The starting design was a 114-residue nanobody (VHH) that sat against strands and adjoining loops of its target, a Streptomyces killer toxin-like beta/gamma crystallin domain-containing protein from Streptosporangiales.

Target sequence: MALAAGAVVGVTTTANAAGTSPSTWGCYAQWWDTAFAGKCSKATQAIWPVYLYGDCAFELDLELGSYSLPKGYSGTFASSECTISVNQAYLLFS

Starting nanobody: QVQLQESGGGLVQAGGSLRLSCAASGSIDSDDAMGWYRQAPGKQREFVAISGNGLSQEAGSVKGRFTISRDNAKNTVYLQMNSLEPEDTAVYYCNVFKEGSLYWGQGTQVTVSA

All structures and outcomes here were computed, and none was tested experimentally. Numbering runs sequentially along each chain, not by an antibody scheme.

In the binder's CDR2, I50, N53, L55 and Q57 met the target between S68 and F77, while A33 of CDR1 rested on target T76. In CDR3, F97 lay against target W32, A37, T76 and S79, and L102 against target S79 to E81. Framework residues Y37, F47 and W104 also took part. Each trial mutated the best binder so far, called the reference.

## Trial 1: L102K

L102K had a strongly negative predicted effect. Leucine had covered target S79, S80 and E81, and with lysine the binder could not be placed reliably. Despite the nearby glutamate, this strand surface may prefer an uncharged partner.

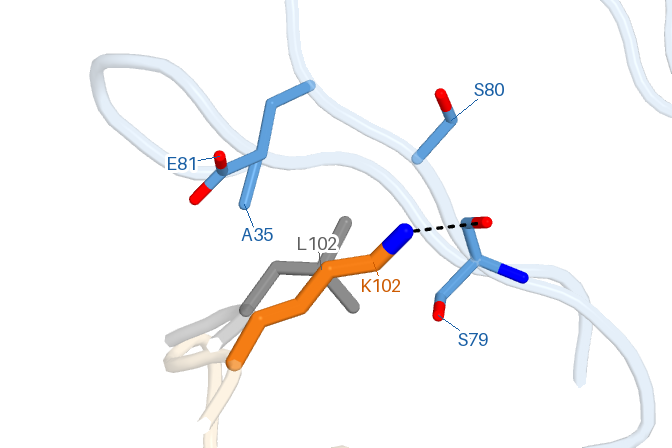
L102K beside target S79, S80 and E81, with the old side chain gray, the new one orange and target residues blue. Here and below, any dashes link polar atoms that lie close in one sampled model; a bond that most other predictions lack is treated as absent in the text.

## Trial 2: L55W

For L55W, the predicted effect was positive. Leucine had reached target P70 and Y73. Tryptophan kept these, added Y67, L69 and F77, and hydrogen-bonded to the S68 backbone. Its broad ring and NH donor probably suit this largely hydrophobic patch.

Binder N53 and Q57 also gained hydrogen bonds to target Y73 and S66, respectively, although packing was lost between binder Y37 and target L64, and between binder Q57 and target S68. This design became the reference.

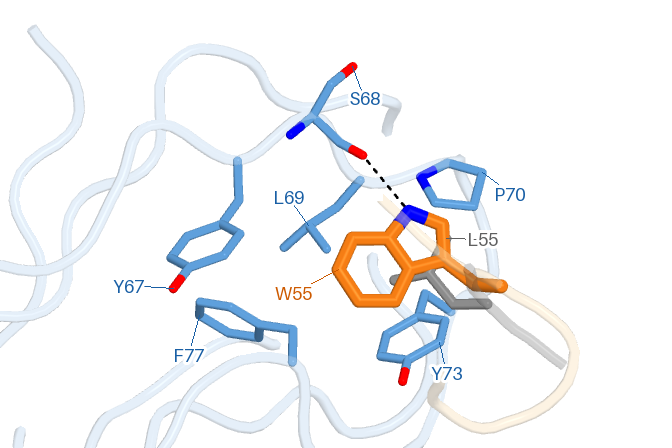
L55W among target Y67, S68, L69, P70, Y73 and F77.

## Trial 3: W55E

The predicted effect of W55E was strongly negative, and tryptophan stayed. No dependable binding arrangement emerged. A carboxylate is presumably costly to bury among the target rings that tryptophan had covered, and it cannot donate the hydrogen bond to target S68.

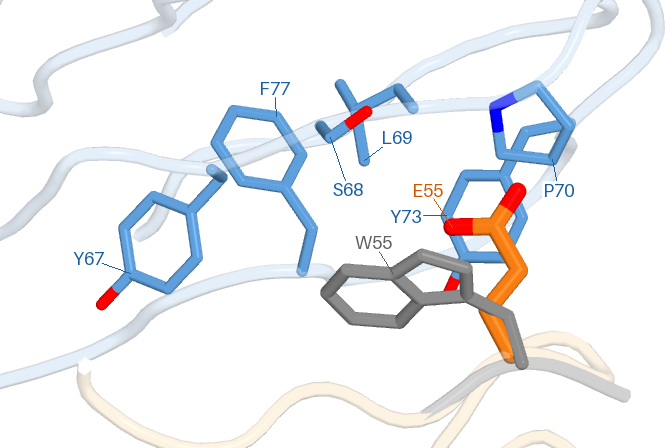
W55E laid onto the earlier pose, near target Y67, S68, Y73 and F77.

## Trial 4: N95T and E99D

Together, N95T and E99D had a positive predicted effect, and both were carried forward. Position 95 had no persistent target contact before or after, and shortening residue 99 removed only a faint touch on target T14 and A15. Elsewhere, binder Y37 regained target L64 and binder I50 reached target A78. The benefit may be indirect and cannot be assigned to either mutation.

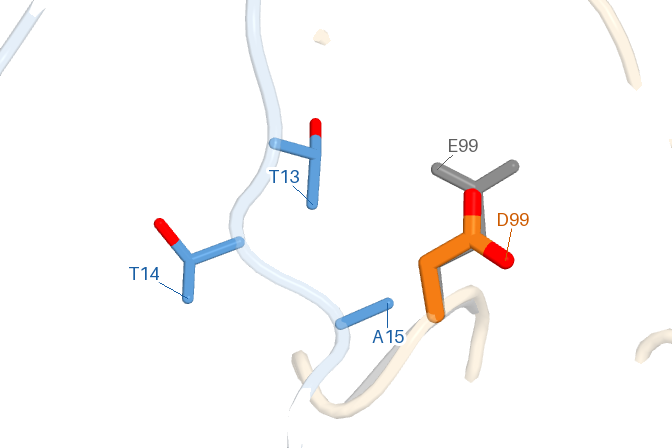
E99D near target T13, T14 and A15.

## Trial 5: G52D and N53Y

Pairing G52D with N53Y gave a strongly negative predicted effect. Binder D52 formed hydrogen bonds to target Y73 and the T76 backbone, where glycine had hardly made contact. However, Y53 lost asparagine's bonds to target Y73 and S74, and packing on target L64 and S79 diminished. The new bonds apparently did not cover these losses, and neither mutation was kept.

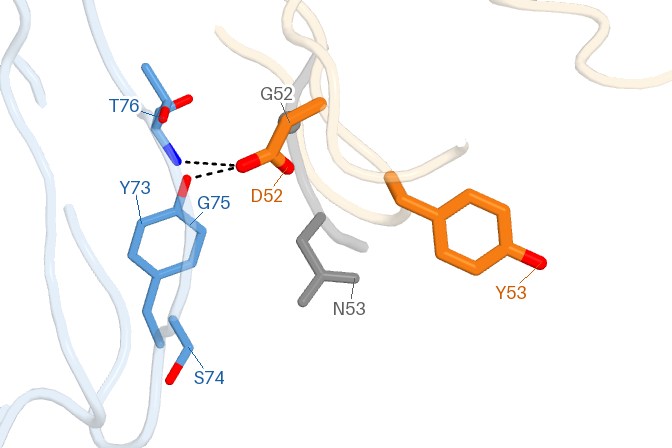
G52D and N53Y beside target Y73 to T76.

## Trial 6: L102M

With L102M the predicted effect was positive, making this the new reference. Methionine lay on the same target residues as leucine, S79, S80 and E81, while binder F97 lost contact with target T76. The contacts do not explain the gain, though a flexible, unbranched chain may fit the strand more comfortably.

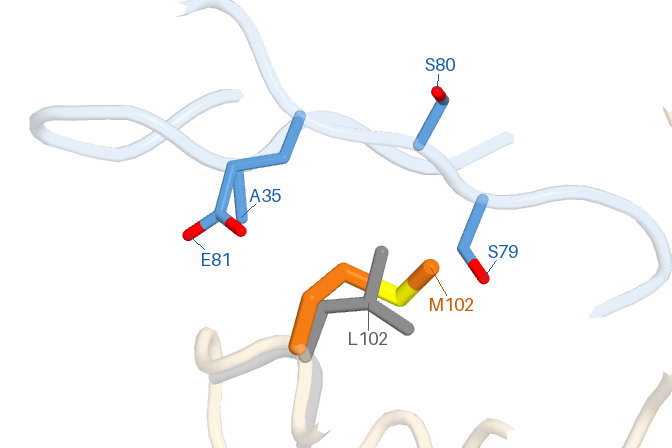
L102M against target S79, S80 and E81.

## Trial 7: N53P and D99Y

N53P with D99Y was strongly negative in its predicted effect, and the complex became uncertain. Binder N53 had bonded to target Y73 and S74, whereas D99 only grazed target A15. Proline removes a backbone NH and could distort CDR2, but either mutation might be responsible.

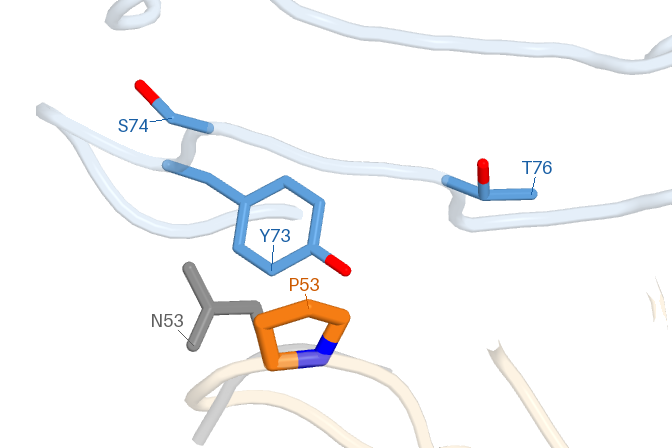
N53P laid onto the earlier pose, near target Y73, S74 and T76.

## Trial 8: G100H

G100H produced a negative predicted effect. Glycine had only skimmed target W32 and A35, while histidine both lay against W32 and hydrogen-bonded to it. Those added contacts leave the decline unexplained; perhaps CDR3 benefits from glycine's backbone freedom.

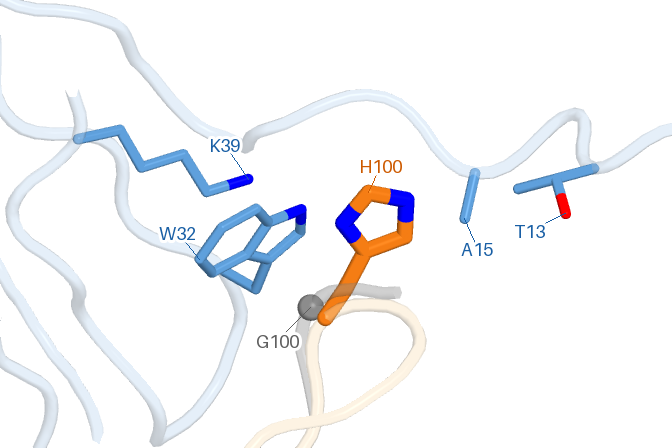
G100H with target T13, A15, W32 and K39.

## Trial 9: D99L

The predicted effect of D99L was strongly negative. Aspartate had scarcely reached target A15, yet leucine left the binder without a reliable placement. An acidic residue here may support the loop's shape or the overall charge balance.

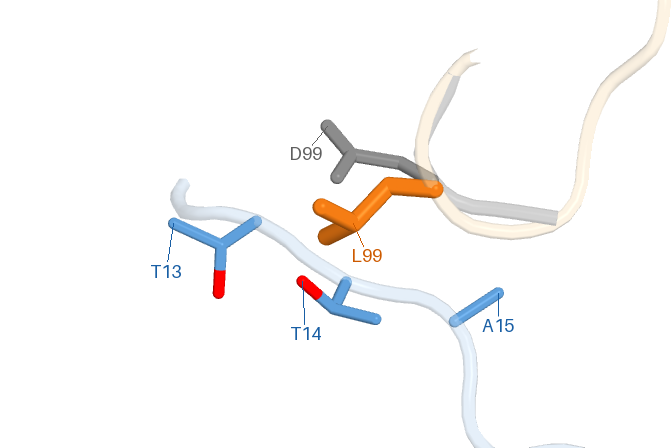
D99L laid onto the earlier pose, near target T13, T14 and A15.

## Trial 10: W55F and M102L

Combining W55F and M102L had a strongly negative predicted effect, with no trustworthy complex. Leucine at 102 had been compatible with docking earlier, which casts suspicion on F55 and its inability to hydrogen-bond to target S68. Still, the original L55 lacked that bond too, and W55F was not tested alone.

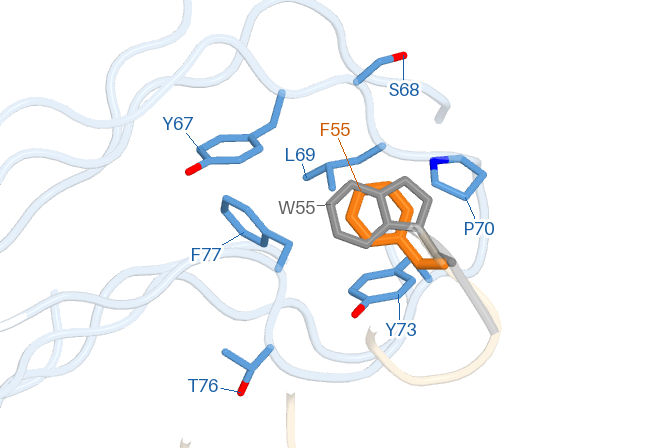
W55F among target Y67, S68, L69, P70, Y73 and F77.

## Trial 11: I50A and G52D

For I50A plus G52D, the predicted effect was strongly negative. Isoleucine had covered target F77 and A78, but alanine only brushed F77. Binder D52 again bonded to target Y73 and T76, while binder N53 lost its bond to Y73 and W55 lost target Y67 and S68. Reduced packing, crowding within CDR2, or both could account for this.

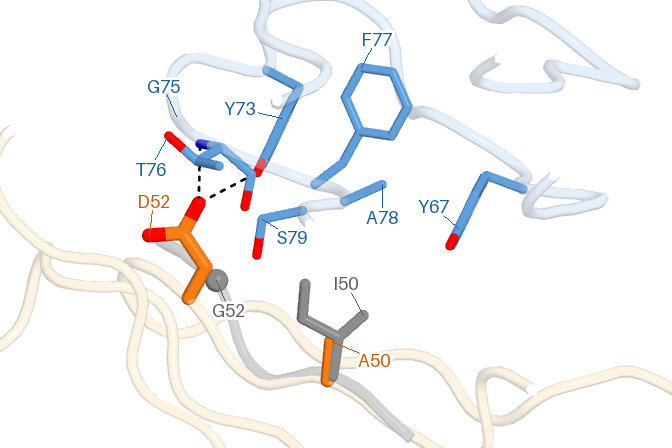
I50A and G52D near target Y73, T76, F77 and A78.

## Trial 12: D31N and G52Y

D31N and G52Y together had a strongly negative predicted effect. Both original residues lay at the edge of contact with target T76, and the variant had no well-defined position. Tyrosine may be too bulky for glycine's place, although the charge removed at 31 could also matter.

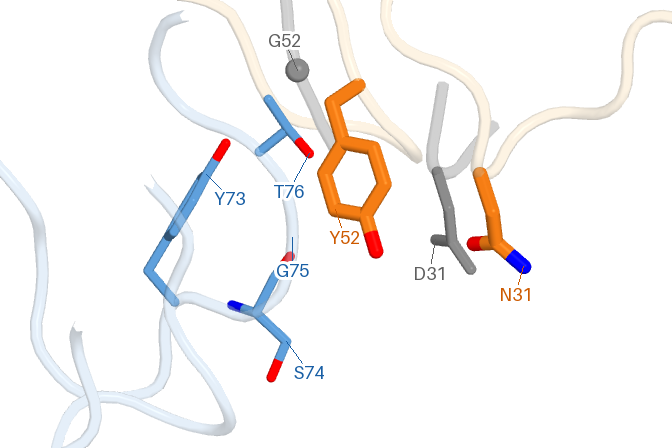
D31N and G52Y near target Y73 to T76.

## Trial 13: S101K

The predicted effect of S101K was about neutral, so the reference kept serine. Both side chains only grazed target A35, suggesting that this position contributes little to the interface.

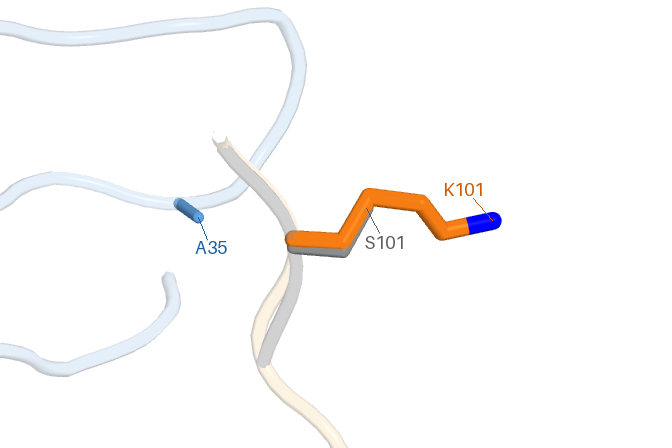
S101K near target A35.

## Trial 14: N53K

N53K had a negative predicted effect. Asparagine had hydrogen-bonded through its backbone to target Y73 and also bonded to the backbone of target S74. Lysine made only glancing contact with them, so a short polar side chain probably matches this spacing better.

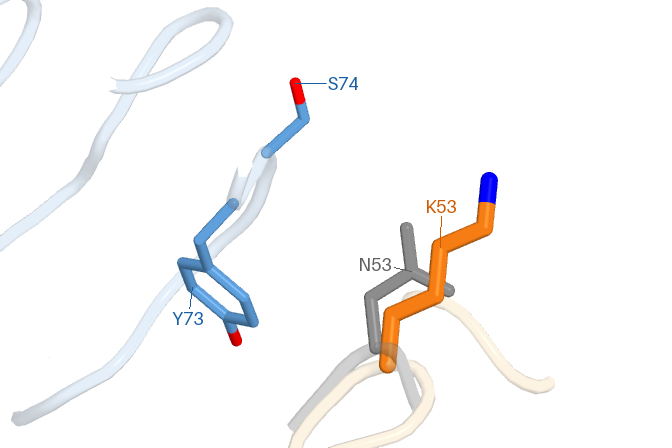
N53K beside target Y73 and S74.

## Trial 15: A33V

With A33V, the predicted effect was strongly negative. Valine still rested on target T76, but hydrogen bonds from binder N53 to target Y73 and from binder Q57 to target S66 disappeared. The branched side chain may act as a wedge that shifts CDR2.

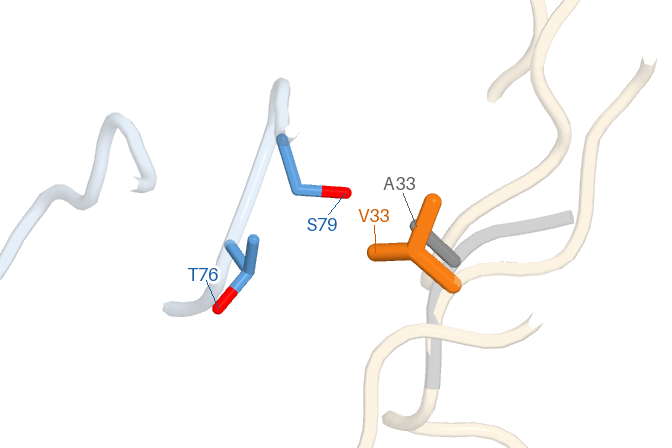
A33V with target T76 and S79.

## Trial 16: I50L and D99E

I50L combined with D99E gave a strongly negative predicted effect. Leucine kept target F77 but lost A78, while residue 99 remained marginal at target A15. Binder W55, Q57 and W104 lost hydrogen bonds to target S68, S66 and E81, respectively. Even conservative mutations seemingly altered how the binder sat, though their shares cannot be separated.

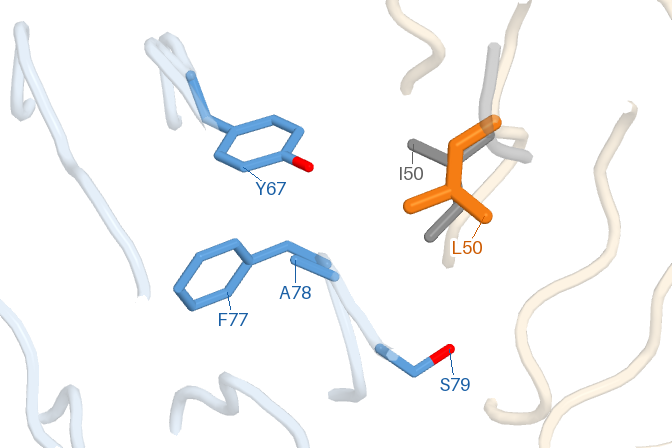
I50L near target Y67, F77, A78 and S79.

## Trial 17: D99H

D99H was strongly negative in its predicted effect, leaving no reliable complex. Aspartate's faint contact with target A15 cannot explain this. As with leucine and tyrosine here, the negative charge was removed, which may be the common cause.

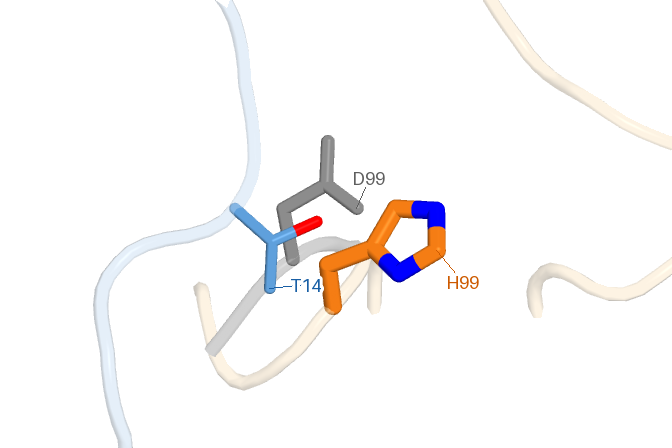
D99H laid onto the earlier pose, near target T14.

## Trial 18: Q57L and M102V

For Q57L with M102V, the predicted effect was strongly negative, and the binder's placement became uncertain. Leucine cannot reproduce glutamine's hydrogen bonds to the target backbone at S66 and S68, and valine may be too short to span target S79 to E81. Either could have contributed.

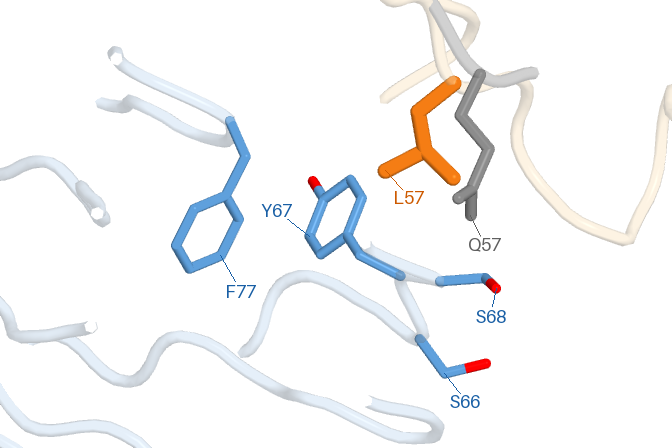
Q57L laid onto the earlier pose, near target S66, Y67, S68 and F77.

## The resulting design and what the target favors

The best design came from trial 6 and carried L55W, N95T, E99D and L102M. Their combined predicted effect relative to the start was strongly positive, and the interface was modelled with confidence.

Final nanobody: QVQLQESGGGLVQAGGSLRLSCAASGSIDSDDAMGWYRQAPGKQREFVAISGNGWSQEAGSVKGRFTISRDNAKNTVYLQMNSLEPEDTAVYYCTVFKDGSMYWGQGTQVTVSA

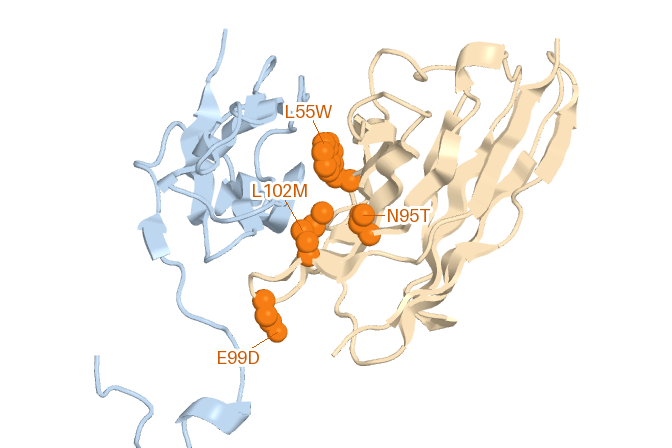
The final complex, with the target pale blue, the binder pale orange and side chains that differ from the start as orange spheres.

The predictions favor tryptophan at binder position 55, covering target Y67, L69, P70, Y73 and F77, flanked by polar N53 and Q57 bonding to the target backbone. Along the strand, they favor isoleucine at binder position 50 and a flexible, nonpolar methionine at 102, although I50 and Q57 were only changed in pairs. Binder Y37, F47, F97 and W104 supply the remaining aromatic contacts and were never varied.

Around these, the predictions favor a binder with small residues at 33, 100 and probably 52, and aspartate at 99. They argue against glutamate at 55, lysine at 53 or 102, removing the acid at 99, and adding contacts at the expense of CDR2's existing hydrogen bonds.